Designing an antibody against PPT2

The target is human lysosomal thioesterase PPT2: SYKPVIVVHGLFDSSYSFRHLLEYINETHPGTVVTVLDLFDGRESLRPLWEQVQGFREAVVPIMAKAPQGVHLICYSQGGLVCRALLSVMDDHNVDSFISLSSPQMGQYGDTDYLKWLFPTSMRSNLYRICYSPWGQEFSICNYWHDPHHDDLYLNASSFLALINGERDHPNATVWRKNFLRVGHLVLIGGPDDGVITPWQSSFFGFYDANETVLEMEEQLVYLRDSFGLKTLLARGAIVRCPMAGISHTAWHSNRTLYETCIEPWLS

The starting antibody Fv, with each chain numbered sequentially: VH: QVQLVQSGAEVKKPGSSVKVSCKASGGTFSNYAISWVRQAPGQGLEYLGYIIPEYGTANYNEKFKGRVTITADKSTSTAYMELSSLRSEDTAVYYCARGSKWFDSLPYYMDVWGQGTMVTVSS VL: DVVMTQSPLSLPVTLGQPASISCRSSQSLVHSDGNTYLYWFQQRPGQSPRRLIYKVSNRDSGVPDRFSGSGSGTDFTLKISRVEAEDVGVYYCMQGTYWPPTFGQGTKLEIK

Co-folded model of the target and the binder:
């Protein structure tokens, strides 16, 4: 039998969006119990990410308890950040595959339609004024906003991303790293045609330097310092990178080629 | 300087398959996107798909999905394009082209091209 | 698929005179990262395509400065300030913003 799969959706999203993914799993892994968590739907996905992490934690505990041999996580977009924080705060998680489906793991720095809806008069060059305020940090989008031109503000104001990345000192950082390292595999999925995640390489722990040149995961300080375990995971062969062009942000969970290539092999 | 050298011309019957090779030399291969493009006689260019050899990830223009398979062998720095169920309208020159490193930019930059492989489909 | 429309399809030009090729896309080519992924390729007779211009206006290394690209949104232009004999061939625009990449029909540049 196959391990249960837990699915965590993204910003302005709901469990309905994953119907095609559920169909693909049923076809290739019949009998797999798949739970798409129906929490923080729609506008509720704007609530602070730590609140979302707490709510999702409460929902996954009974699922994991019923599956002592382990579970898999498939976490889409903003949901991938929720899942990474879950893996850090849960000392008893039993996640084998953490599948990060086009998630802004190193942050977001892009003018997108959903940001225009939320902050209509802002542009990426000035959004730091909103996001790096106490009021701005009450919105999930601002919890992972990462302006490469205002790094000092990011490091001081980020209530979520700078903490889970180990970019700002936190008393739990050592424990969070230990917990995250218990994951069996970290599967990173994304691609250049996503159109929302900016830079798209954030899905692979890449990000802009101050000149907006994208640096790879292995060039990031958080990797070099092994702040939350990326260097250790890579050395174990536990990080799988699966880049795929030709997929827009809303299509990652409804593309059969993507599923067969990047997801299916990790659903043991 | 990287060069892409393709396999020689092929003549095929309708309904058969063809597999064209593209060998990279004088540079790195595995972490670059390798694209395939075709050009029917007297016609324009048509994108088929790509592969990133380091990860074995490939994607195809929907027009050709189901008939085209793109693969790579990292040990020989060679990419392959296989087209099945050949028809007369598949008669074309098939080119491979190297994009940027998969991580640096879109794979469609196609700055280095192979010499082309003529595939003729006739009975 | 994004449709790329070139004009003219045939362009006879006298040596030393300017040439201009237009390319229009069926939708804006501006990407979420602010870039516009519009390319120009040259195919000389009997040769493989060669990239001339990337991201609207950036010349590749080794491309003469008589070639220039311009445009925005949906309308783009390749200009050759003084056509030389070696410029004979077919010119294609291509968009890379949306999957799959798509090419214009080509513009055949001839000396006469």
């Amino acid at each position: 039998s196959y391990k249960p799969v837990i699915v965590v959706h993204g910003l302005f999203d709901s469990s309905y969006s994953f119907r095609h993914l559920l169909e693909y799993i049923n076809e290739t892994h019949p009998g797999t119990v798949v739970t798409v968590l129906d929490l923080f739907d729609g506008r509720e996905s704007l609530r602070p990410l730590w609140e979302q992490v707490q709510g999702f934690r409460e929902a996954v505990v009974p699922i994991m308890a019923k599956a002592p041999q382990g579970v898999h996580l498939i976490c889409y977009s903003q949901g991938g950040l929720v899942c990474r924080a879950l893996l850090s705060v849960m000392d008893d998680h039993n996640v084998d595959s953490f599948i990060s489906l086009s998630s802004p793991q190193m942050g977001q720095y892009g003018d997108t339609d959903y940001l225009k809806w939320l902050f209509p008069t802002s542009m990426r060059s000035n959004l730091y004024r909103i996001c790096y305020s106490p009021w701005g940090q009450e919105f999930s989008i601002c919890n992972y906003w990462h302006d490469p031109h205002h790094d000092d503000l990011y490091l001081n104001a980020s209530s979520f991303l700078a903490l889970i990345n180990g970019e700002r000192d936190h008393p739990n950082a050592t424990v969070w790293r230990k917990n995250f390292l218990r994951v069996g595999h970290l599967v990173l999925i994304g691609g250049p045609d996503d159109g929302v995640i900016t830079p798209w390489q954030s899905s692979f722990f890449g990000f802009y330097d101050a000149n907006e040149t994208v640096l790879e995961m292995e060039e990031q300080l958080v990797y070099l310092r092994d702040s939350f375990g990326l260097k250790t995971l890579l050395a174990r062969g536990a990080i799988v990178r699966c880049p795929m062009a030709g997929i827009s942000h809303t299509a990652w969970h409804s593309n059969r080629t993507l599923y067969e290539t990047c997801i299916e092999p990790w659903l043991s | 300087q990287v060069q892409l050298v393709q396999s020689g011309a092929e003549v095929k019957k309708p309904g058969s398959s063809v597999k064209v090779s593209c060998k990279a030399s004088g540079g790195t291969f595995s972490n670059y996107a390798i694209s395939w493009v075709r050009q029917a006689p007297g016609q324009g260019l048509e994108y088929l798909g790509y592969i990133i050899p380091e990860y074995g990830t490939a994607n195809y223009n929907e027009k050709f999905k189901g008939r085209v398979t793109i693969t790579a062998d990292k040990s020989t720095s060679t990419a392959y394009m296989e087209l099945s169920s050949l028809r007369s309208e598949d008669t074309a020159v098939y080119y491979c082209a190297r994009g940027s490193k998969w991580f640096d930019s879109l794979p469609y930059y196609m700055d280095v091209w192979g010499q082309g492989t003529m595939v003729t489909v006739s009975s | 698929d994004v449709v790329m429309t070139q004009s003219p399809l045939s362009l006879p030009v006298t040596l030393g005179q300017p040439a201009s090729i237009s390319c229009r896309s069926s939708q804006s080519l501006v990407h979420s990262d602010g870039n516009t992924y519009l390319y120009w390729f040259q195919q000389r007779p009997g040769q493989s395509p060669r990239r001339l211009i990337y991201k609207v206006s950036n010349r590749d290394s080794g491309v003469p400065d008589r070639f220039s690209g311009s445009g925005s949104g949906t309308d783009f232009t390749l200009k050759i300030s003084r056509v030389e004999a070696e410029d004979v061939g077919v010119y294609y625009c291509m968009q890379g913003t949306y999957w799959p990449p798509t090419f214009g029909q080509g513009t055949k540049l001839e000396i006469k």

The structures and binding effects described here may be plausible, but they are computed, not measured.

What happens when the starting design, our first template, takes heavy-chain Thr57Val and Leu106Thr?

Prediction: The pair is predicted to weaken binding greatly and is dropped. In the template, Thr57 in CDR-H2 hydrogen-bonds to the backbone of target Pro243, and Leu106 in CDR-H3 rests on target Pro192. Valine lacks the hydroxyl for that bond, a possible cause, but the mutant cannot be placed reliably on PPT2.

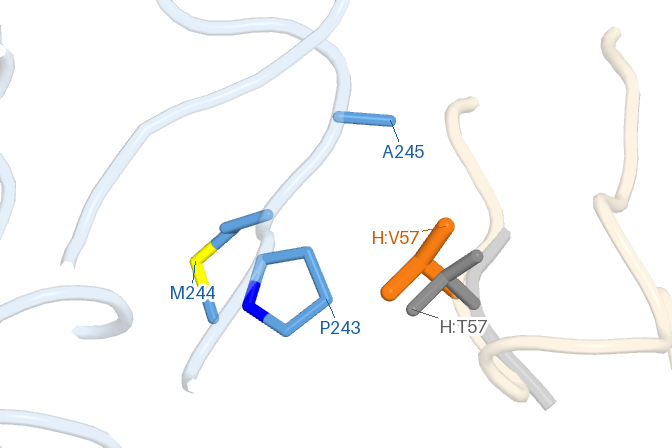
Heavy-chain Thr57Val near target Pro243, Met244 and Ala245, with the old binder overlaid on the new pose (old side chain gray, new orange, target blue). Throughout, dashed lines are the polar contacts of just the one model drawn; the description keeps to bonds found in a majority of the models.

What if heavy-chain Leu106Thr comes with heavy-chain Asp104Gly?

Prediction: This mutant is also predicted to weaken binding greatly, so the template stays. Position 106 leaves target Pro192, and heavy-chain Phe103 loses its packing on target Val214 and Leu215. Position 104 only grazes target Gln201 either way. A flexible glycine may unsettle CDR-H3, though the pair cannot show which swap is responsible.

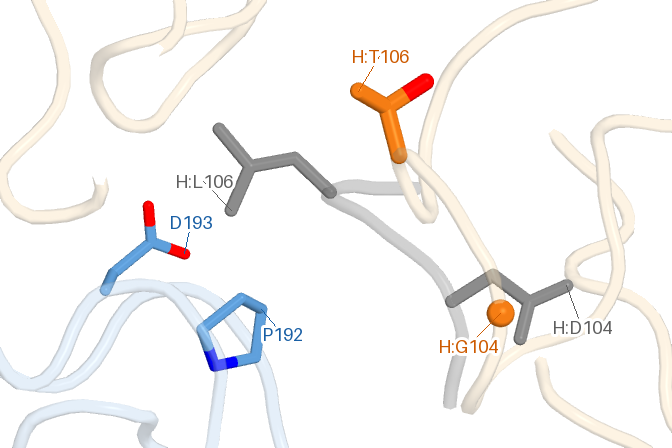
Heavy-chain Leu106Thr and Asp104Gly with target Pro192 and Asp193.

How do heavy-chain Ala33Tyr and light-chain His31Arg and Asp33Ser fare?

Prediction: Together they are predicted to strengthen binding, and the mutant becomes the template. Tyr33 in CDR-H1 reaches target Ala245, where alanine made no lasting contact. In CDR-L1, Arg31 keeps histidine's hydrogen bond to the backbone of target Pro192, and its positive charge adds a salt bridge to target Asp193. Ser33 bonds through its backbone to target Arg124, which aspartate only brushed. Any of the three may contribute.

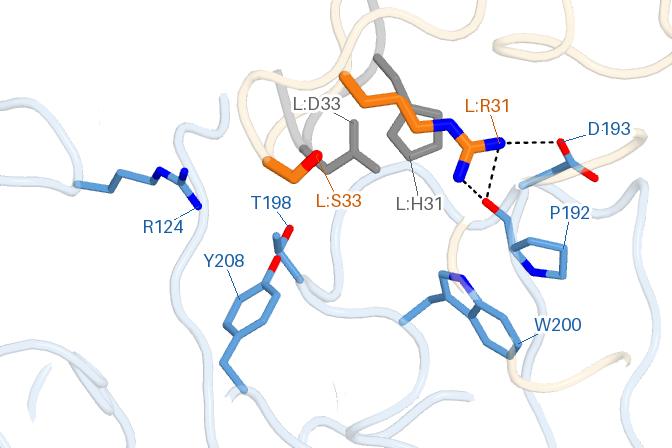
Light-chain His31Arg and Asp33Ser with target Arg124, Pro192 and Asp193.

What does light-chain Ser33Val do?

Prediction: Binding is predicted to stay about the same, and serine is kept. Valine trades the hydrogen bond to target Arg124 for packing against it, suggesting that this bond is dispensable.

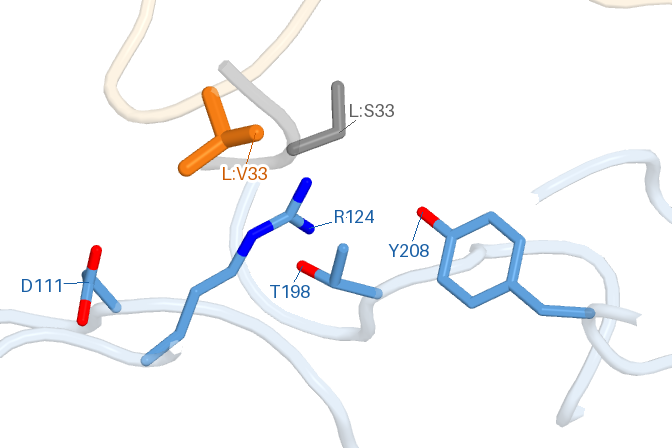
Light-chain Ser33Val with target Arg124, Thr198 and Tyr208.

What about heavy-chain Tyr50Asp, in CDR-H2?

Prediction: The swap is predicted to weaken binding sharply and is discarded. Tyrosine lies against target Ala245 and hydrogen-bonds to its backbone. Aspartate hardly reaches it, and heavy-chain Tyr33 and Tyr108 lose their packing there too. A short, charged side chain probably suits this small nonpolar patch poorly.

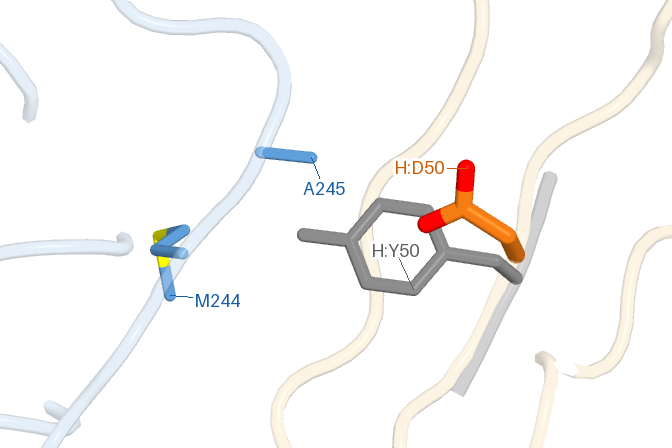
Heavy-chain Tyr50Asp with target Met244 and Ala245.

How does heavy-chain Leu106Thr behave alone?

Prediction: It is predicted to strengthen binding and joins the template. Neither leucine nor threonine holds onto PPT2 in this setting, so contacts do not explain the gain. The earlier losses may have come from its partners, Thr57Val and Asp104Gly, although the template has since changed.

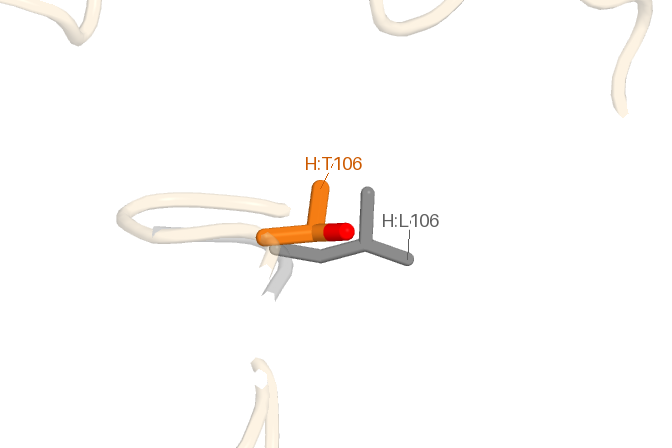
Heavy-chain Leu106Thr, with no target residue near enough to draw.

What follows from heavy-chain Tyr50Trp and Thr57Phe with light-chain Ser33Asp?

Prediction: Binding is predicted to weaken greatly, and none of these swaps is kept. The old residues hydrogen-bond to target Ala245, Pro243 and Arg124, respectively. Larger rings might crowd CDR-H2 against the target, but the mutant's placement is too uncertain to show new contacts.

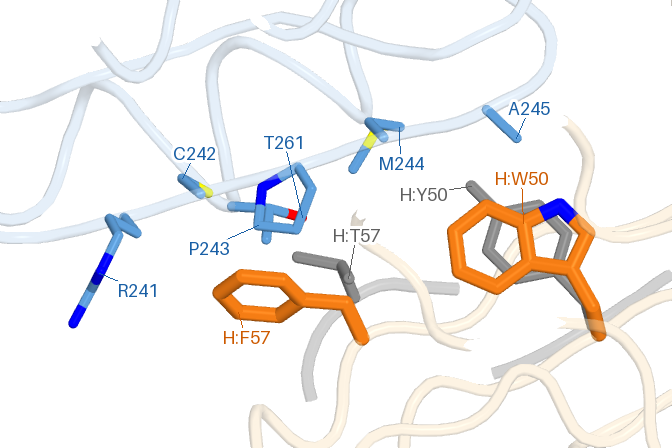
Heavy-chain Thr57Phe and Tyr50Trp with target Arg241 through Ala245 and Thr261.

What if the light chain takes Val30Leu, Ser32Tyr, Lys55Gln and Tyr98Arg?

Prediction: Little change in binding is predicted, so the template stands. Ser32 packs against target Gly110 and Asp111 and hydrogen-bonds to Asp111 and Thr198. The longer tyrosine lies on target Asp111 and Thr112 and bonds to Asp113, perhaps an even trade. The other new residues make no lasting contact.

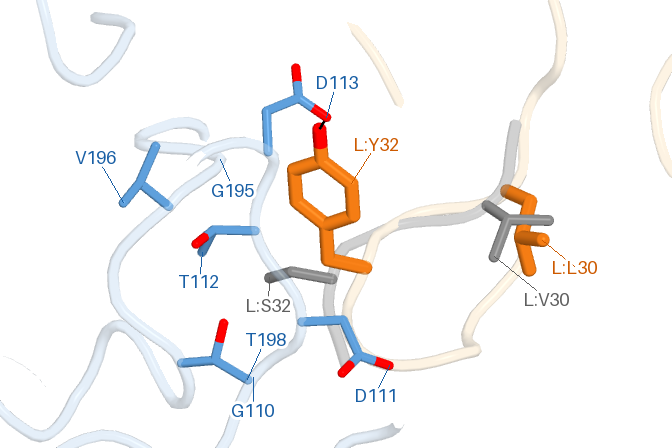
Light-chain Ser32Tyr and Val30Leu with target Gly110 through Asp113 and Thr198.

How does light-chain Ser32Tyr fare alongside heavy-chain Gly27Tyr, Asn31Thr and Tyr50Ile?

Prediction: This combination is predicted to strengthen binding slightly and becomes the template. Tyr32 again bonds to target Asp113, while Tyr27 and Thr31 in CDR-H1 stay off the target. Ile50 gives up tyrosine's hydrogen bond and only skims target Ala245, but heavy-chain Asn59 gains a bond to the backbone of target Gly246. Light-chain Arg31 loses its salt bridge. Isoleucine may be tolerated where aspartate is not because it keeps position 50 nonpolar.

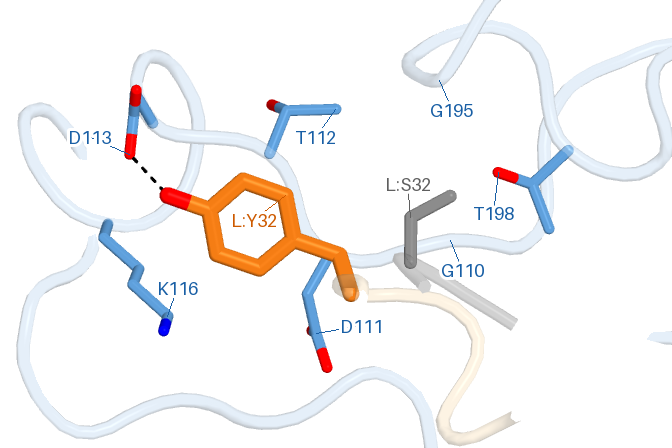
Light-chain Ser32Tyr with target Asp111, Thr112 and Asp113.

What comes of heavy-chain Tyr27Gly and Ala58Ile with light-chain Ser33Thr?

Prediction: They are predicted to leave binding much as it is and are not carried forward. Position 27 remains out of contact, position 58 in CDR-H2 still only brushes target Met244 and Thr257, and Thr33 grazes target Thr198. All three seem peripheral.

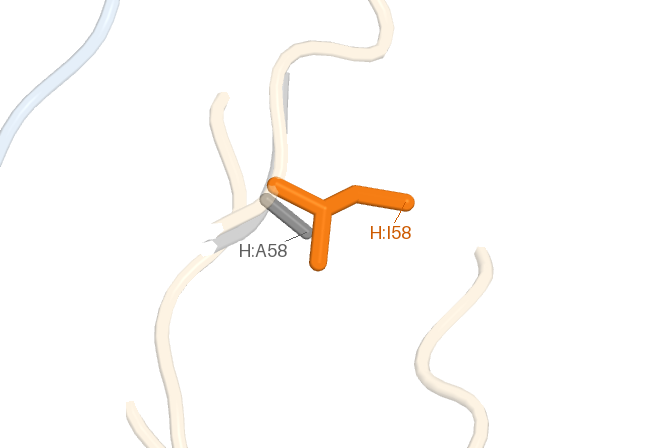
Heavy-chain Ala58Ile, with no target residue within drawing distance.

What about heavy-chain Tyr33Glu, Ala58Tyr, Phe103Trp and Tyr108His, plus light-chain Tyr32Leu?

Prediction: The set is predicted to weaken binding, and the template is retained. Glu33 loses the packing on target Ala245. Trp103 gains a hydrogen bond to target Glu216 but leaves the hydrophobic strand residues Val214 and Leu215. His108 preserves the contacts with target Asp193, Tyr58 meets target Thr257, and Leu32 exchanges the bond to target Asp113 for packing on Val196. Lost nonpolar packing is a plausible cause, though no swap is isolated.

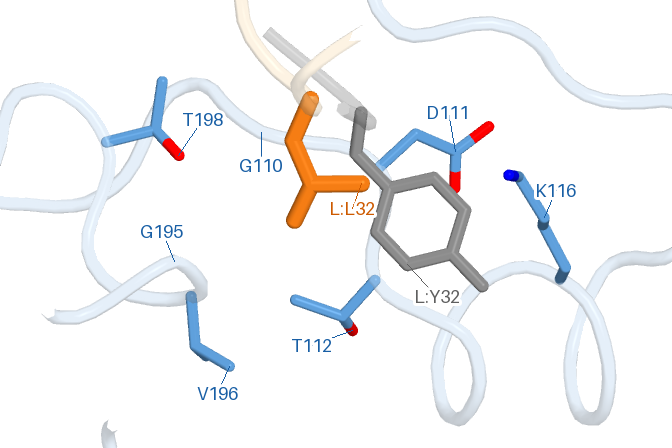
Light-chain Tyr32Leu with target Asp111, Thr112 and Val196.

What is the effect of heavy-chain Ser35Asn, Gly56Ser and Lys101Arg with light-chain Ser33Thr and Lys55Gln?

Prediction: Binding is predicted to strengthen slightly, and all five enter the template. Arg101 in CDR-H3 forms a salt bridge with target Glu216, where lysine had no lasting contact, and light-chain Arg31 regains its bridge to target Asp193. The other swapped residues touch PPT2 lightly or not at all. The charge pairs may explain the gain, but Lys101Arg is not tested alone.

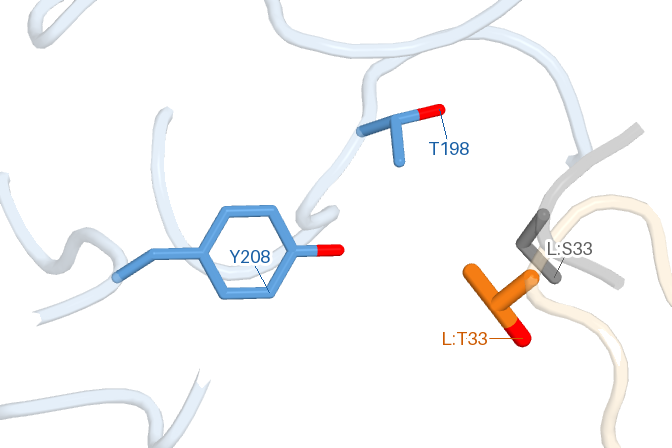
Light-chain Ser33Thr with target Thr198 and Tyr208.

How do heavy-chain Phe103Thr and light-chain Tyr32Thr compare with the template?

Prediction: Predicted binding is about level, and neither is adopted. Thr103 loses the ring's packing on target Val214 and Leu215, but keeps the backbone bond to target Gln201 and adds a hydrogen bond to Glu216, which may compensate. Thr32 only skims target Thr198, where tyrosine packed. Neither ring appears essential.

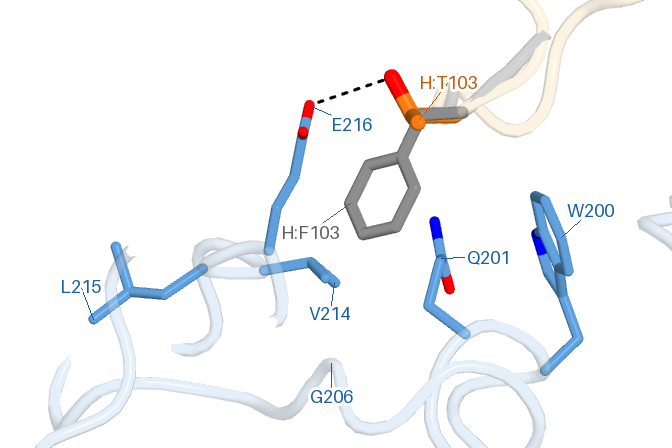
Heavy-chain Phe103Thr with target Gln201, Val214, Leu215 and Glu216.

What happens with heavy-chain Tyr55Ile and Tyr108Gly?

Prediction: These swaps are predicted to weaken binding greatly and are left out. In the template, Tyr55 in CDR-H2 lies on target Arg241 and Pro243, while Tyr108 in CDR-H3 packs against and hydrogen-bonds to target Asp193. The mutant sits differently on PPT2: Gly108 holds nothing, and Ile55 meets target Trp50, Arg57 and Trp176. One or both tyrosines probably anchor the original orientation.

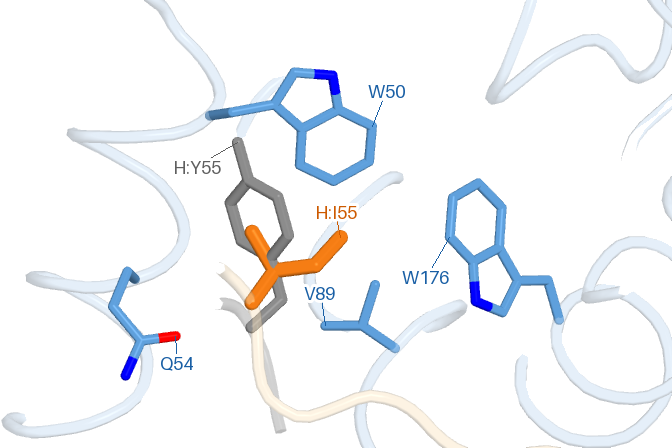
Heavy-chain Tyr55Ile near target Trp50 and Trp176, with the old binder overlaid on the new pose.

Which design comes out best?

It carries heavy-chain Gly27Tyr, Asn31Thr, Ala33Tyr, Ser35Asn, Tyr50Ile, Gly56Ser, Lys101Arg and Leu106Thr, with light-chain His31Arg, Ser32Tyr, Asp33Thr and Lys55Gln. Together these are predicted to strengthen binding greatly over the start, with a confidently modelled interface.

Its sequence is: VH: QVQLVQSGAEVKKPGSSVKVSCKASGYTFSTYYINWVRQAPGQGLEYLGIIIPEYSTANYNEKFKGRVTITADKSTSTAYMELSSLRSEDTAVYYCARGSRWFDSTPYYMDVWGQGTMVTVSS VL: DVVMTQSPLSLPVTLGQPASISCRSSQSLVRYTGNTYLYWFQQRPGQSPRRLIYQVSNRDSGVPDRFSGSGSGTDFTLKISRVEAEDVGVYYCMQGTYWPPTFGQGTKLEIK

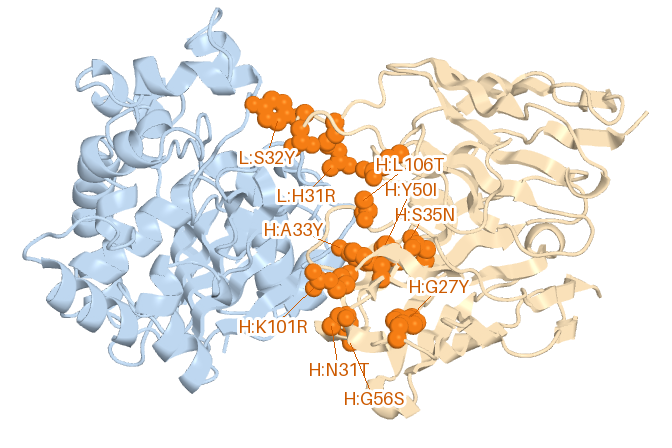
The final complex, with PPT2 pale blue, the antibody pale orange and side chains that differ from the start as orange spheres.

What does PPT2 want from a binder?

The predictions favor aromatic or nonpolar side chains along target Arg241 to Gly246, supplied by heavy-chain Tyr33, Ile50, Ile52 and Tyr55 and light-chain Trp99. Small polar residues, heavy-chain Thr57 and Asn59, bond to the backbone of that stretch. Heavy-chain Trp102, never varied, covers target Trp200 and Phe204, while heavy-chain position 103 bonds through its backbone to target Gln201 and accepts phenylalanine or threonine.

The favored designs also give the target's acidic residues partners: light-chain Arg31 and heavy-chain Tyr108 for Asp193, and heavy-chain Arg101 for Glu216. Threonine is preferred to leucine at heavy-chain 106, and light-chain 32 and 33 tolerate several uncharged residues.

The clearest thing to avoid is aspartate at heavy-chain 50. On evidence from combined swaps only, the predictions also disfavor these heavy-chain changes: glutamate at 33, tryptophan at 50, valine or phenylalanine at 57, glycine at 104, and removing the rings at 55 and 108 together.